Student: The target is a phage gp6-like head-tail connector protein: MDQELVSRIAATAKSDLQLPDEQLPTIERYVKRAISRILVFCGREDFPPPLEDVAAQIVEDMLRADQVAPSENDVASVTRGDTSISYRDKANSLKETVAFVKNYESQLIPFKRMKLPKDCPP

The starting design is a 90-residue minibinder: SSIKEIAYKILRKFAGKSPQEVRDELRKKVKNGNSEEAKKIAKILYNYYKDDERFKKIAEKYKDELEKYKNNPIGKAILIILMVYEVLIQ

Structure prediction before any mutation:
């Protein structure tokens, strides 16, 4: 994962949401998941630069969802609380990341690489 | 069918490319005077996909744009290629 790319998108999301520097590691984890899902959707290993702003928007949506519901999941504070059923990570699950990325599908499609029809011989 | 085999031969050349990449390549070829390849590709892909229900829906979506290109064969060819592409990336 290109750390310079992760840092750029995280800085954008942090600035747009006016989050403190202490949140940067958490933001970067969301950025990595959003980037990975975008690459899977597009069938690519290289990240297209025009999608950096789309990734930032997806991360911001994910972070807002967590901030909207942090008190609902405060009961996860046991000694094994990071076994994560940590209820604050709802948006960061694979299922949730797919849903947030799907909201931006129309902006991703121009960068989605074609796969041959399944009945097409190599 | 031989038309299917010819169409799939063309699609193999586009395998792994996005709509943006295909559009840029085709525009570059036209800018460099190599426009006949686009028209040939469009004709082959249209003949194979014209009866595909997914393609018919996309062709209806772009009906007015296709009409705008009736006197611009190169622009029409590029649009047809991208319409087939839109079928295949769904």
């Amino acid at each position: 994962m290109d750390q310079e790319l992760v840092s750029r998108i995280a800085a954008t999301a942090k600035s747009d949401l006016q989050l403190p520097d202490e949140q940067l590691p958490t933001i970067e984890r969301y950025v990595k998941r959003a980037i990975s899902r975008i690459l899977v959707f597009c069938g690519r290993e290289d990240f297209p630069p025009p999608l950096e702003d789309v990734a930032a928007q997806i991360v911001e949506d994910m972070l807002r969802a967590d901030q909207v519901a942090p008190s609902e999941n405060d009961v996860a504070s046991v000694t094994r609380g990071d076994t994560s059923i940590s209820y604050r990570d709802k948006a960061n699950s694979l299922k949730e990341t797919v849903a947030f990325v799907k909201n931006y599908e129309s902006q991703l499609i121009p960068f989605k690489r074609m796969k041959l029809p399944k009945d097409c011989p190599p | 069918s031989s038309i299917k085999e010819i169409a799939y031969k063309i699609l193999r050349k586009f395998a792994g490319k996005s709509p943006q990449e295909v559009r840029d390549e085709l525009r570059k070829k036209v800018k460099n005077g190599n426009s006949e390849e686009a028209k040939k590709i469009a004709k082959i892909l249209y003949n194979y996909y014209k009866d595909d229900e997914r393609f018919k829906k996309i062709a209806e979506k772009y009906k007015d744009e296709l009409e705008k290109y009736k006197n611009n064969p190169i622009g029409k060819a590029i649009l047809i290629i991208l319409m087939v592409y839109e079928v295949l990336i769904q």

How does it sit on the target?

Tutor: It has no reliable predicted placement. All structures and outcomes here come from comparing computed models, and none is measured. Each design modifies the best one so far, called the reference.

Student: How is the design with K4Y, Y8W and R12L predicted to bind compared with the start?

Tutor: More weakly, in the model. The binder's first helix trades positive charges for aromatic and greasy side chains and gains bulk at position 8. Neither design docks convincingly, so contacts cannot explain the decline.

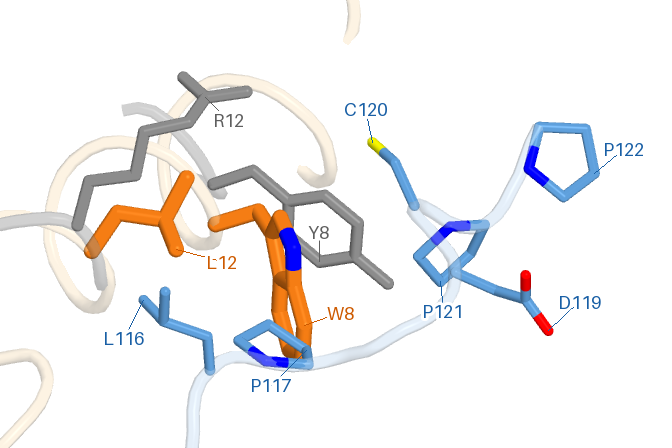
Y8W and R12L, with old side chains gray, new ones orange, and target Leu116, Pro117 and Asp119 through Pro122 blue. These views use one predicted model apiece and draw its polar contacts as dashes; the discussion ignores those that don't recur across predictions.

Student: Does G16E undermine the starting design?

Tutor: Yes, predicted binding weakens. A flexible loop glycine becomes a charged, more constrained glutamate, and the binder's placement stays uncertain.

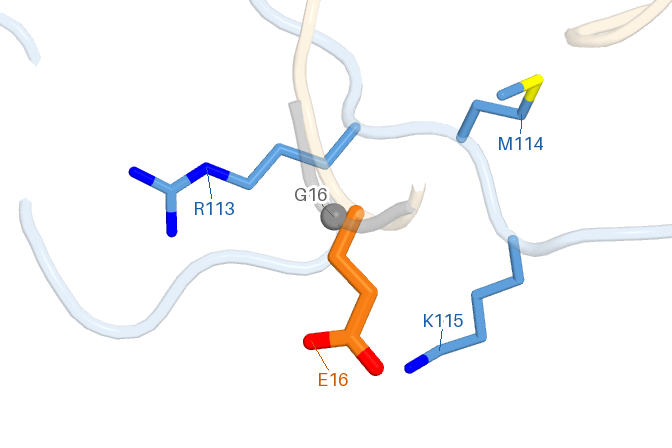
G16E with target Arg113, Met114 and Lys115.

Student: Are R12K, A15G and I44R together deleterious?

Tutor: Yes, they are predicted to be. They keep a positive charge in helix 1, remove a loop methyl group and replace a hydrophobic residue in helix 3 with a charged one. No trustworthy interface emerges to show which matters.

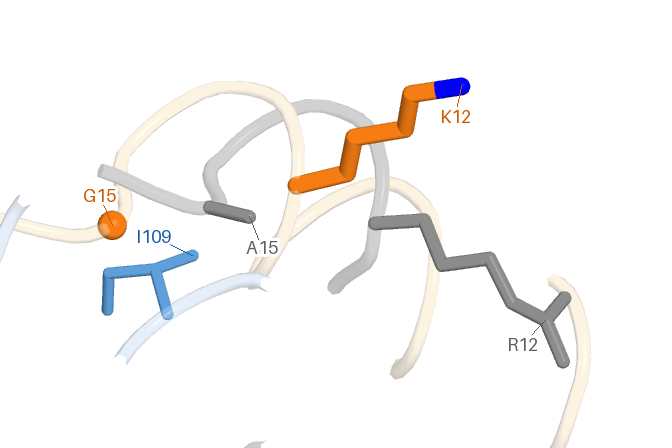
R12K and A15G with target Ile109, the old binder laid onto the new pose.

Student: True or false: the design with F14Y, E21S and I89T is predicted to bind less tightly than the start.

Tutor: True, its computed binding is weaker. Each substitution introduces a hydroxyl, in helices 1, 2 and 5 respectively, but the binder remains unsettled. The start is still the reference.

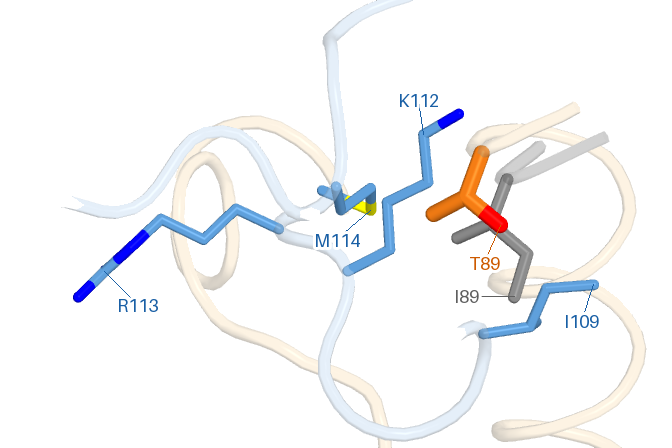
I89T with target Ile109, Lys112, Arg113 and Met114.

Student: Describe how I89A compares with the reference.

Tutor: It is predicted to bind more tightly and becomes the new reference. The binder now takes a definite position near the target's C-terminal end, with Ala89 in helix 5 against target Lys112. A small side chain may allow a close approach that branched isoleucine obstructs.

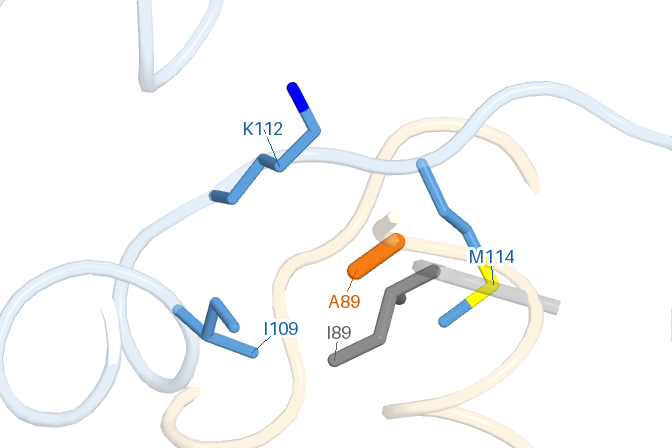
I89A with target Ile109, Lys112 and Met114.

Student: Does G16L undermine what this reference does well?

Tutor: Yes, it lowers predicted binding. The binder's Gly16 shares a backbone hydrogen bond with target Met114, whereas Leu16 only grazes Arg113 and Met114. Since glutamate also fares worse here, the loop may need glycine's freedom to bend.

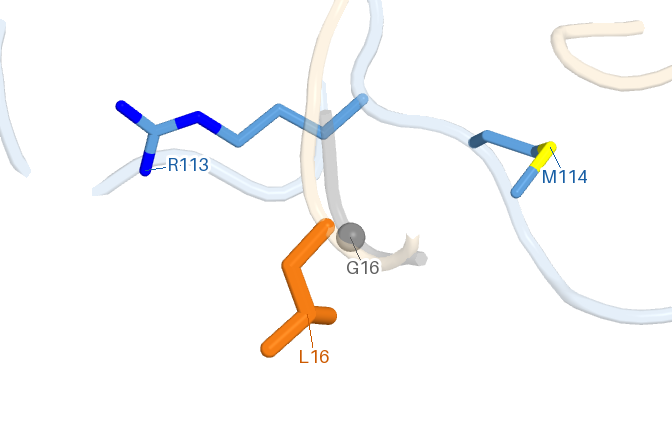
G16L with target Arg113 and Met114.

Student: Is E86D deleterious to binding?

Tutor: Yes, severely so in the prediction. Glu86 in binder helix 5 rests against target Ile109, and with aspartate the binder loses its clear placement. The charge is unchanged, so the shorter reach or aspartate's poorer fit in helices may be responsible.

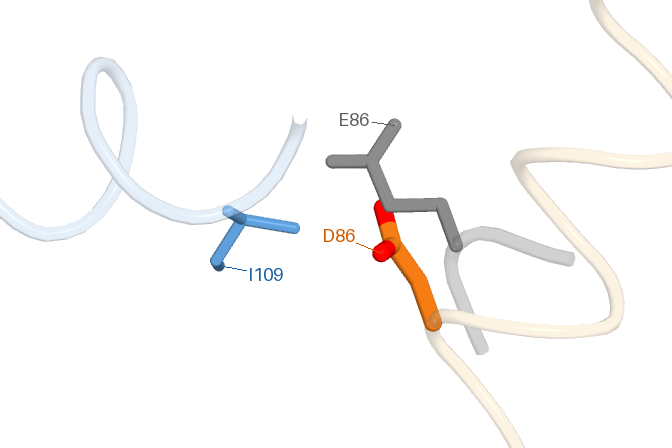
E86D with target Ile109, the variant laid onto the earlier design's pose.

Student: True or false: combining Y8K, S18A and L88I weakens predicted binding.

Tutor: True, it is predicted to be far weaker. In the reference, binder Tyr8 lies against target Pro117, Asp119 and Cys120 and hydrogen-bonds to Asp119. Binder Ser18 touches target Phe111, while Leu88 meets target Met114 and Pro117. The variant has no dependable pose, and the blame cannot be divided among its substitutions.

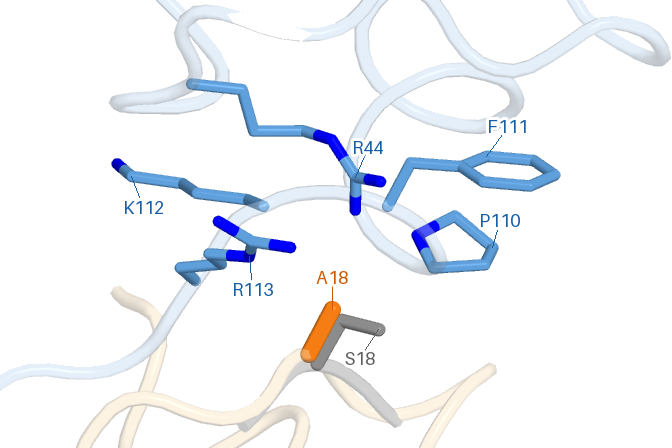
S18A with target Arg44 and Pro110 through Arg113.

Student: How does the design with K4L, S18W and Q20Y compare?

Tutor: It is expected to bind much more weakly than the reference. Leucine cannot keep binder Lys4's salt bridge to target Asp119. Binder Ser18 and Gln20 both touch target Phe111, and Gln20 bonds backbone to backbone with target Pro110. Large rings might crowd that patch, but the new placement is too uncertain to tell.

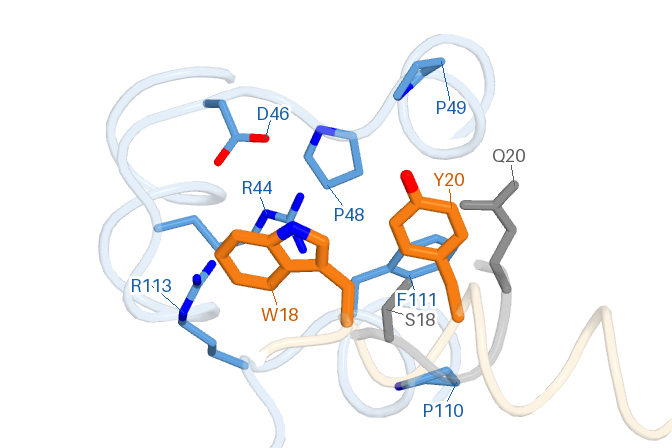
S18W and Q20Y with target Arg44, Asp46, Pro48, Pro49, Pro110, Phe111 and Arg113.

Student: Does L88W undermine the reference?

Tutor: Yes, modelled binding falls. Leu88 in binder helix 5 fits against the target's nonpolar Met114 and Pro117, while tryptophan leaves the docking unresolved. The design containing isoleucine here also loses, so leucine's shape may matter beyond its greasiness.

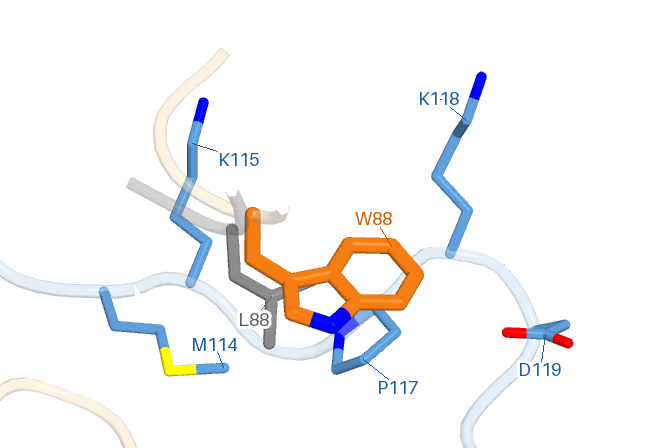
L88W with target Met114, Lys115, Pro117, Lys118 and Asp119.

Student: Is K4Y alone deleterious?

Tutor: Yes, the predicted loss is large. Neutral tyrosine cannot replace the salt bridge from binder Lys4 to target Asp119, and no reliable pose remains. This isolated substitution suggests that the charge pair helps anchor helix 1, consistent with the loss for the design containing K4L.

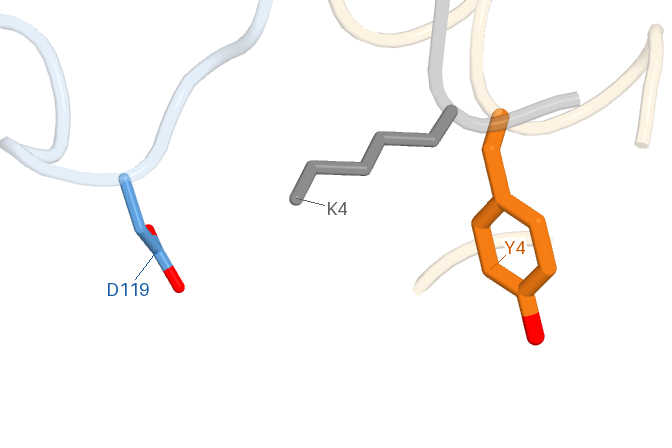
K4Y with target Asp119.

Student: True or false: the Q20V design is expected to bind less tightly than the reference.

Tutor: False; it is predicted to bind far more tightly. Near the start of binder helix 2, Val20 keeps glutamine's backbone hydrogen bond to target Pro110 and its contact with Phe111, and now also nestles against Pro110. A compact hydrophobic side chain probably suits those rings better than a polar amide or bulky tyrosine. Elsewhere, binder Lys61 gains a hydrogen bond to the backbone of target Ser106, and binder Glu86 reaches Pro110. The reference now carries I89A and Q20V.

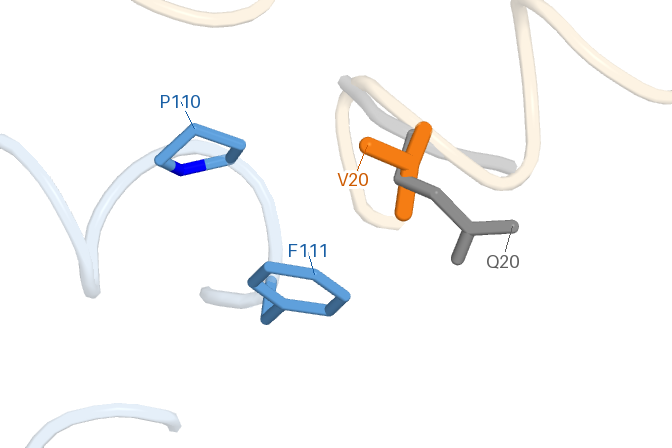
Q20V with target Pro110 and Phe111.

Student: Describe how A89R fares against that reference.

Tutor: Its predicted binding is much weaker. Binder Ala89 sits against target Lys112 and Met114, with its backbone hydrogen-bonded to Lys112; arginine touches target Ile109 instead. Binder Glu86 loses target Ile109 and Pro110, and Lys61 loses target Ser106, although Gly16 gains a backbone bond to target Met114. Again, position 89 seems to have little room.

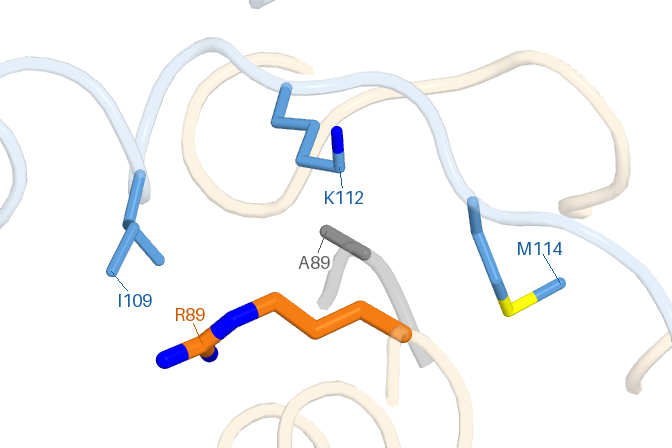
A89R with target Ile109, Lys112 and Met114.

Student: Does P19M undermine what the reference does well?

Tutor: Yes, badly, according to the prediction. At the start of binder helix 2, Met19 keeps proline's contact with target Pro110 and adds a backbone hydrogen bond to it. Binder Leu11 and Gly16 also gain contacts with target Met114. However, binder Glu21 loses its salt bridge to target Arg113, while binder Lys61 and Glu86 let go of target Ser106 and Pro110, respectively. Those losses may outweigh the gains in this setting.

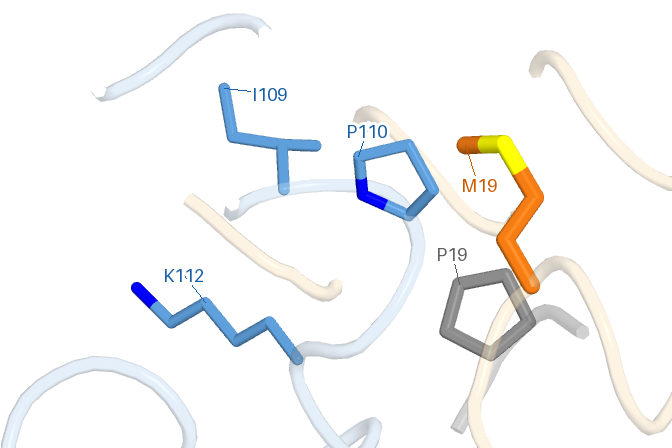
P19M with target Ile109, Pro110 and Lys112.

Student: Is the combination of Y8F, A15I and Y49D deleterious?

Tutor: Yes, it is predicted to be strongly deleterious. Lacking tyrosine's hydroxyl, binder Phe8 loses the hydrogen bond to target Asp119 and touches only Cys120. Binder Ile15 meets target Leu116 as alanine does. In helix 3, Tyr49 only brushes target Pro117, and Asp49 makes no lasting contact. Binder Leu11 and Arg12 also slip off target Pro117 and Leu116, respectively, and the Lys61 bond disappears, though binder Arg12 and Gly16 gain bonds to the target backbone. The missing hydroxyl is a plausible cause, but it is not isolated.

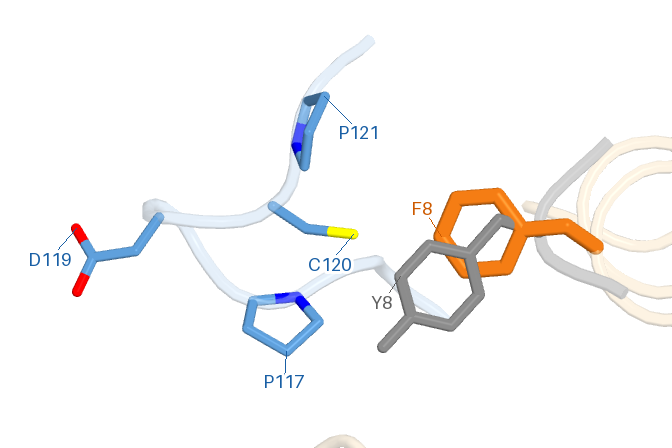
Y8F with target Pro117, Asp119, Cys120 and Pro121.

Student: True or false: Y8A, E21R and E86Q together reduce predicted binding.

Tutor: True, the computed drop is large. Alanine removes binder Tyr8's ring and hydroxyl, Arg21 puts a positive charge where glutamate pairs with target Arg113, and Gln86 neutralizes the residue beside target Ile109 and Pro110. Any could contribute, and there is no credible pose to inspect.

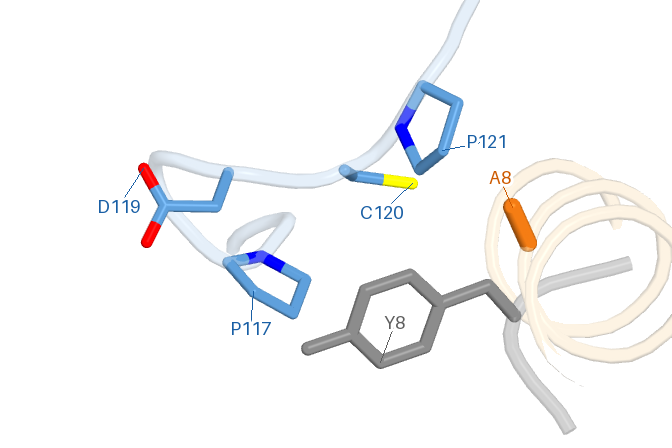
Y8A with target Pro117, Asp119, Cys120 and Pro121.

Student: How does the design with A15S, P19M and Y85V compare with the reference?

Tutor: It is predicted to bind more tightly, and these substitutions are kept. Binder Ser15 in the loop and Val85 in helix 5 retain their predecessors' contacts with target Leu116 and Met114, respectively. Binder Met19 touches target Ile109 as well as Pro110, and bonds to the Pro110 backbone. New hydrogen bonds also join binder Gly16, Ser18 and Leu88 to the backbones of target Met114, Pro110 and Lys115, in that order.

The contacts lost with P19M alone are lost here too, so they cannot fully explain that earlier result. Methionine's effect seems to depend on its companions, and no single substitution earns the credit.

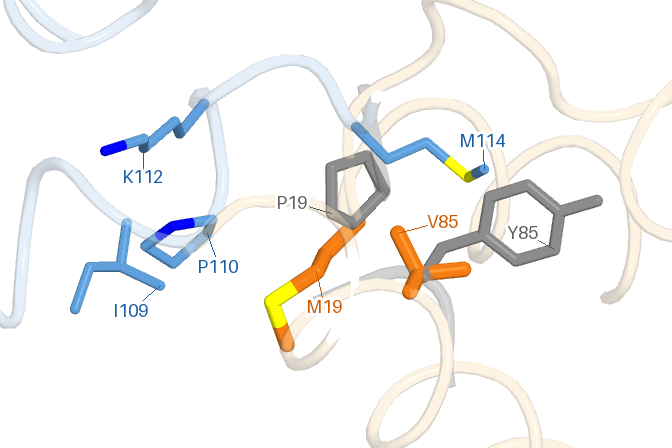
P19M and Y85V with target Ile109, Pro110, Lys112 and Met114.

Student: Which design is best overall?

Tutor: That one, carrying A15S, P19M, Q20V, Y85V and I89A. It has a confidently modelled interface and is predicted to bind far better than the start: SSIKEIAYKILRKFSGKSMVEVRDELRKKVKNGNSEEAKKIAKILYNYYKDDERFKKIAEKYKDELEKYKNNPIGKAILIILMVVEVLAQ

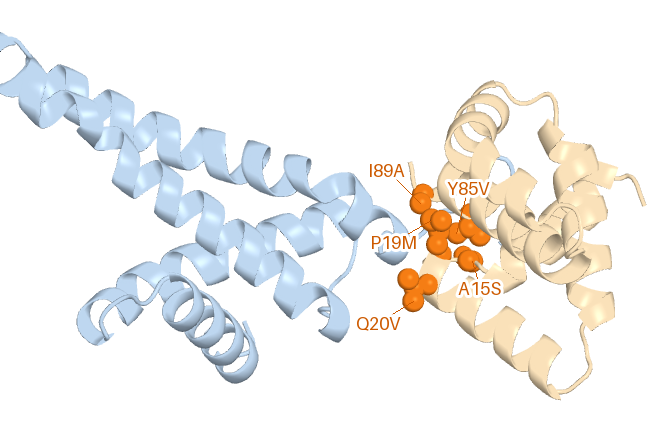
The final complex, with the target pale blue, the binder pale orange and side chains that differ from the start as orange spheres.

Student: What does this target want from a binder?

Tutor: The predictions favor a binder that follows the target from Ile109 to Pro122, combining backbone hydrogen bonds with close nonpolar packing. Binder Gly16 and Lys17 pair with the backbone of target Met114, with flexible glycine preferred at 16. The binder's small Ser18 and hydrophobic Met19 and Val20 cover the target's Pro110 patch, where compact valine has the clearest support.

In binder helix 5, they favor a tiny residue at 89 against target Lys112, leucine at 88 against target Met114 and Pro117, and glutamate's length at 86 beside target Ile109. In helix 1, they favor positive Lys4 and hydrogen-bonding, aromatic Tyr8 facing target Asp119, with binder Leu11 and Arg12 lining the target's tail. Binder Glu21 adds a salt bridge to target Arg44.

They disfavor bulk at 89, tryptophan at 88, shortening Glu86, replacing Gly16 and removing Lys4's charge. Methionine at 19 is favored only in the design that also has Ser15 and Val85, so those substitutions are best carried together.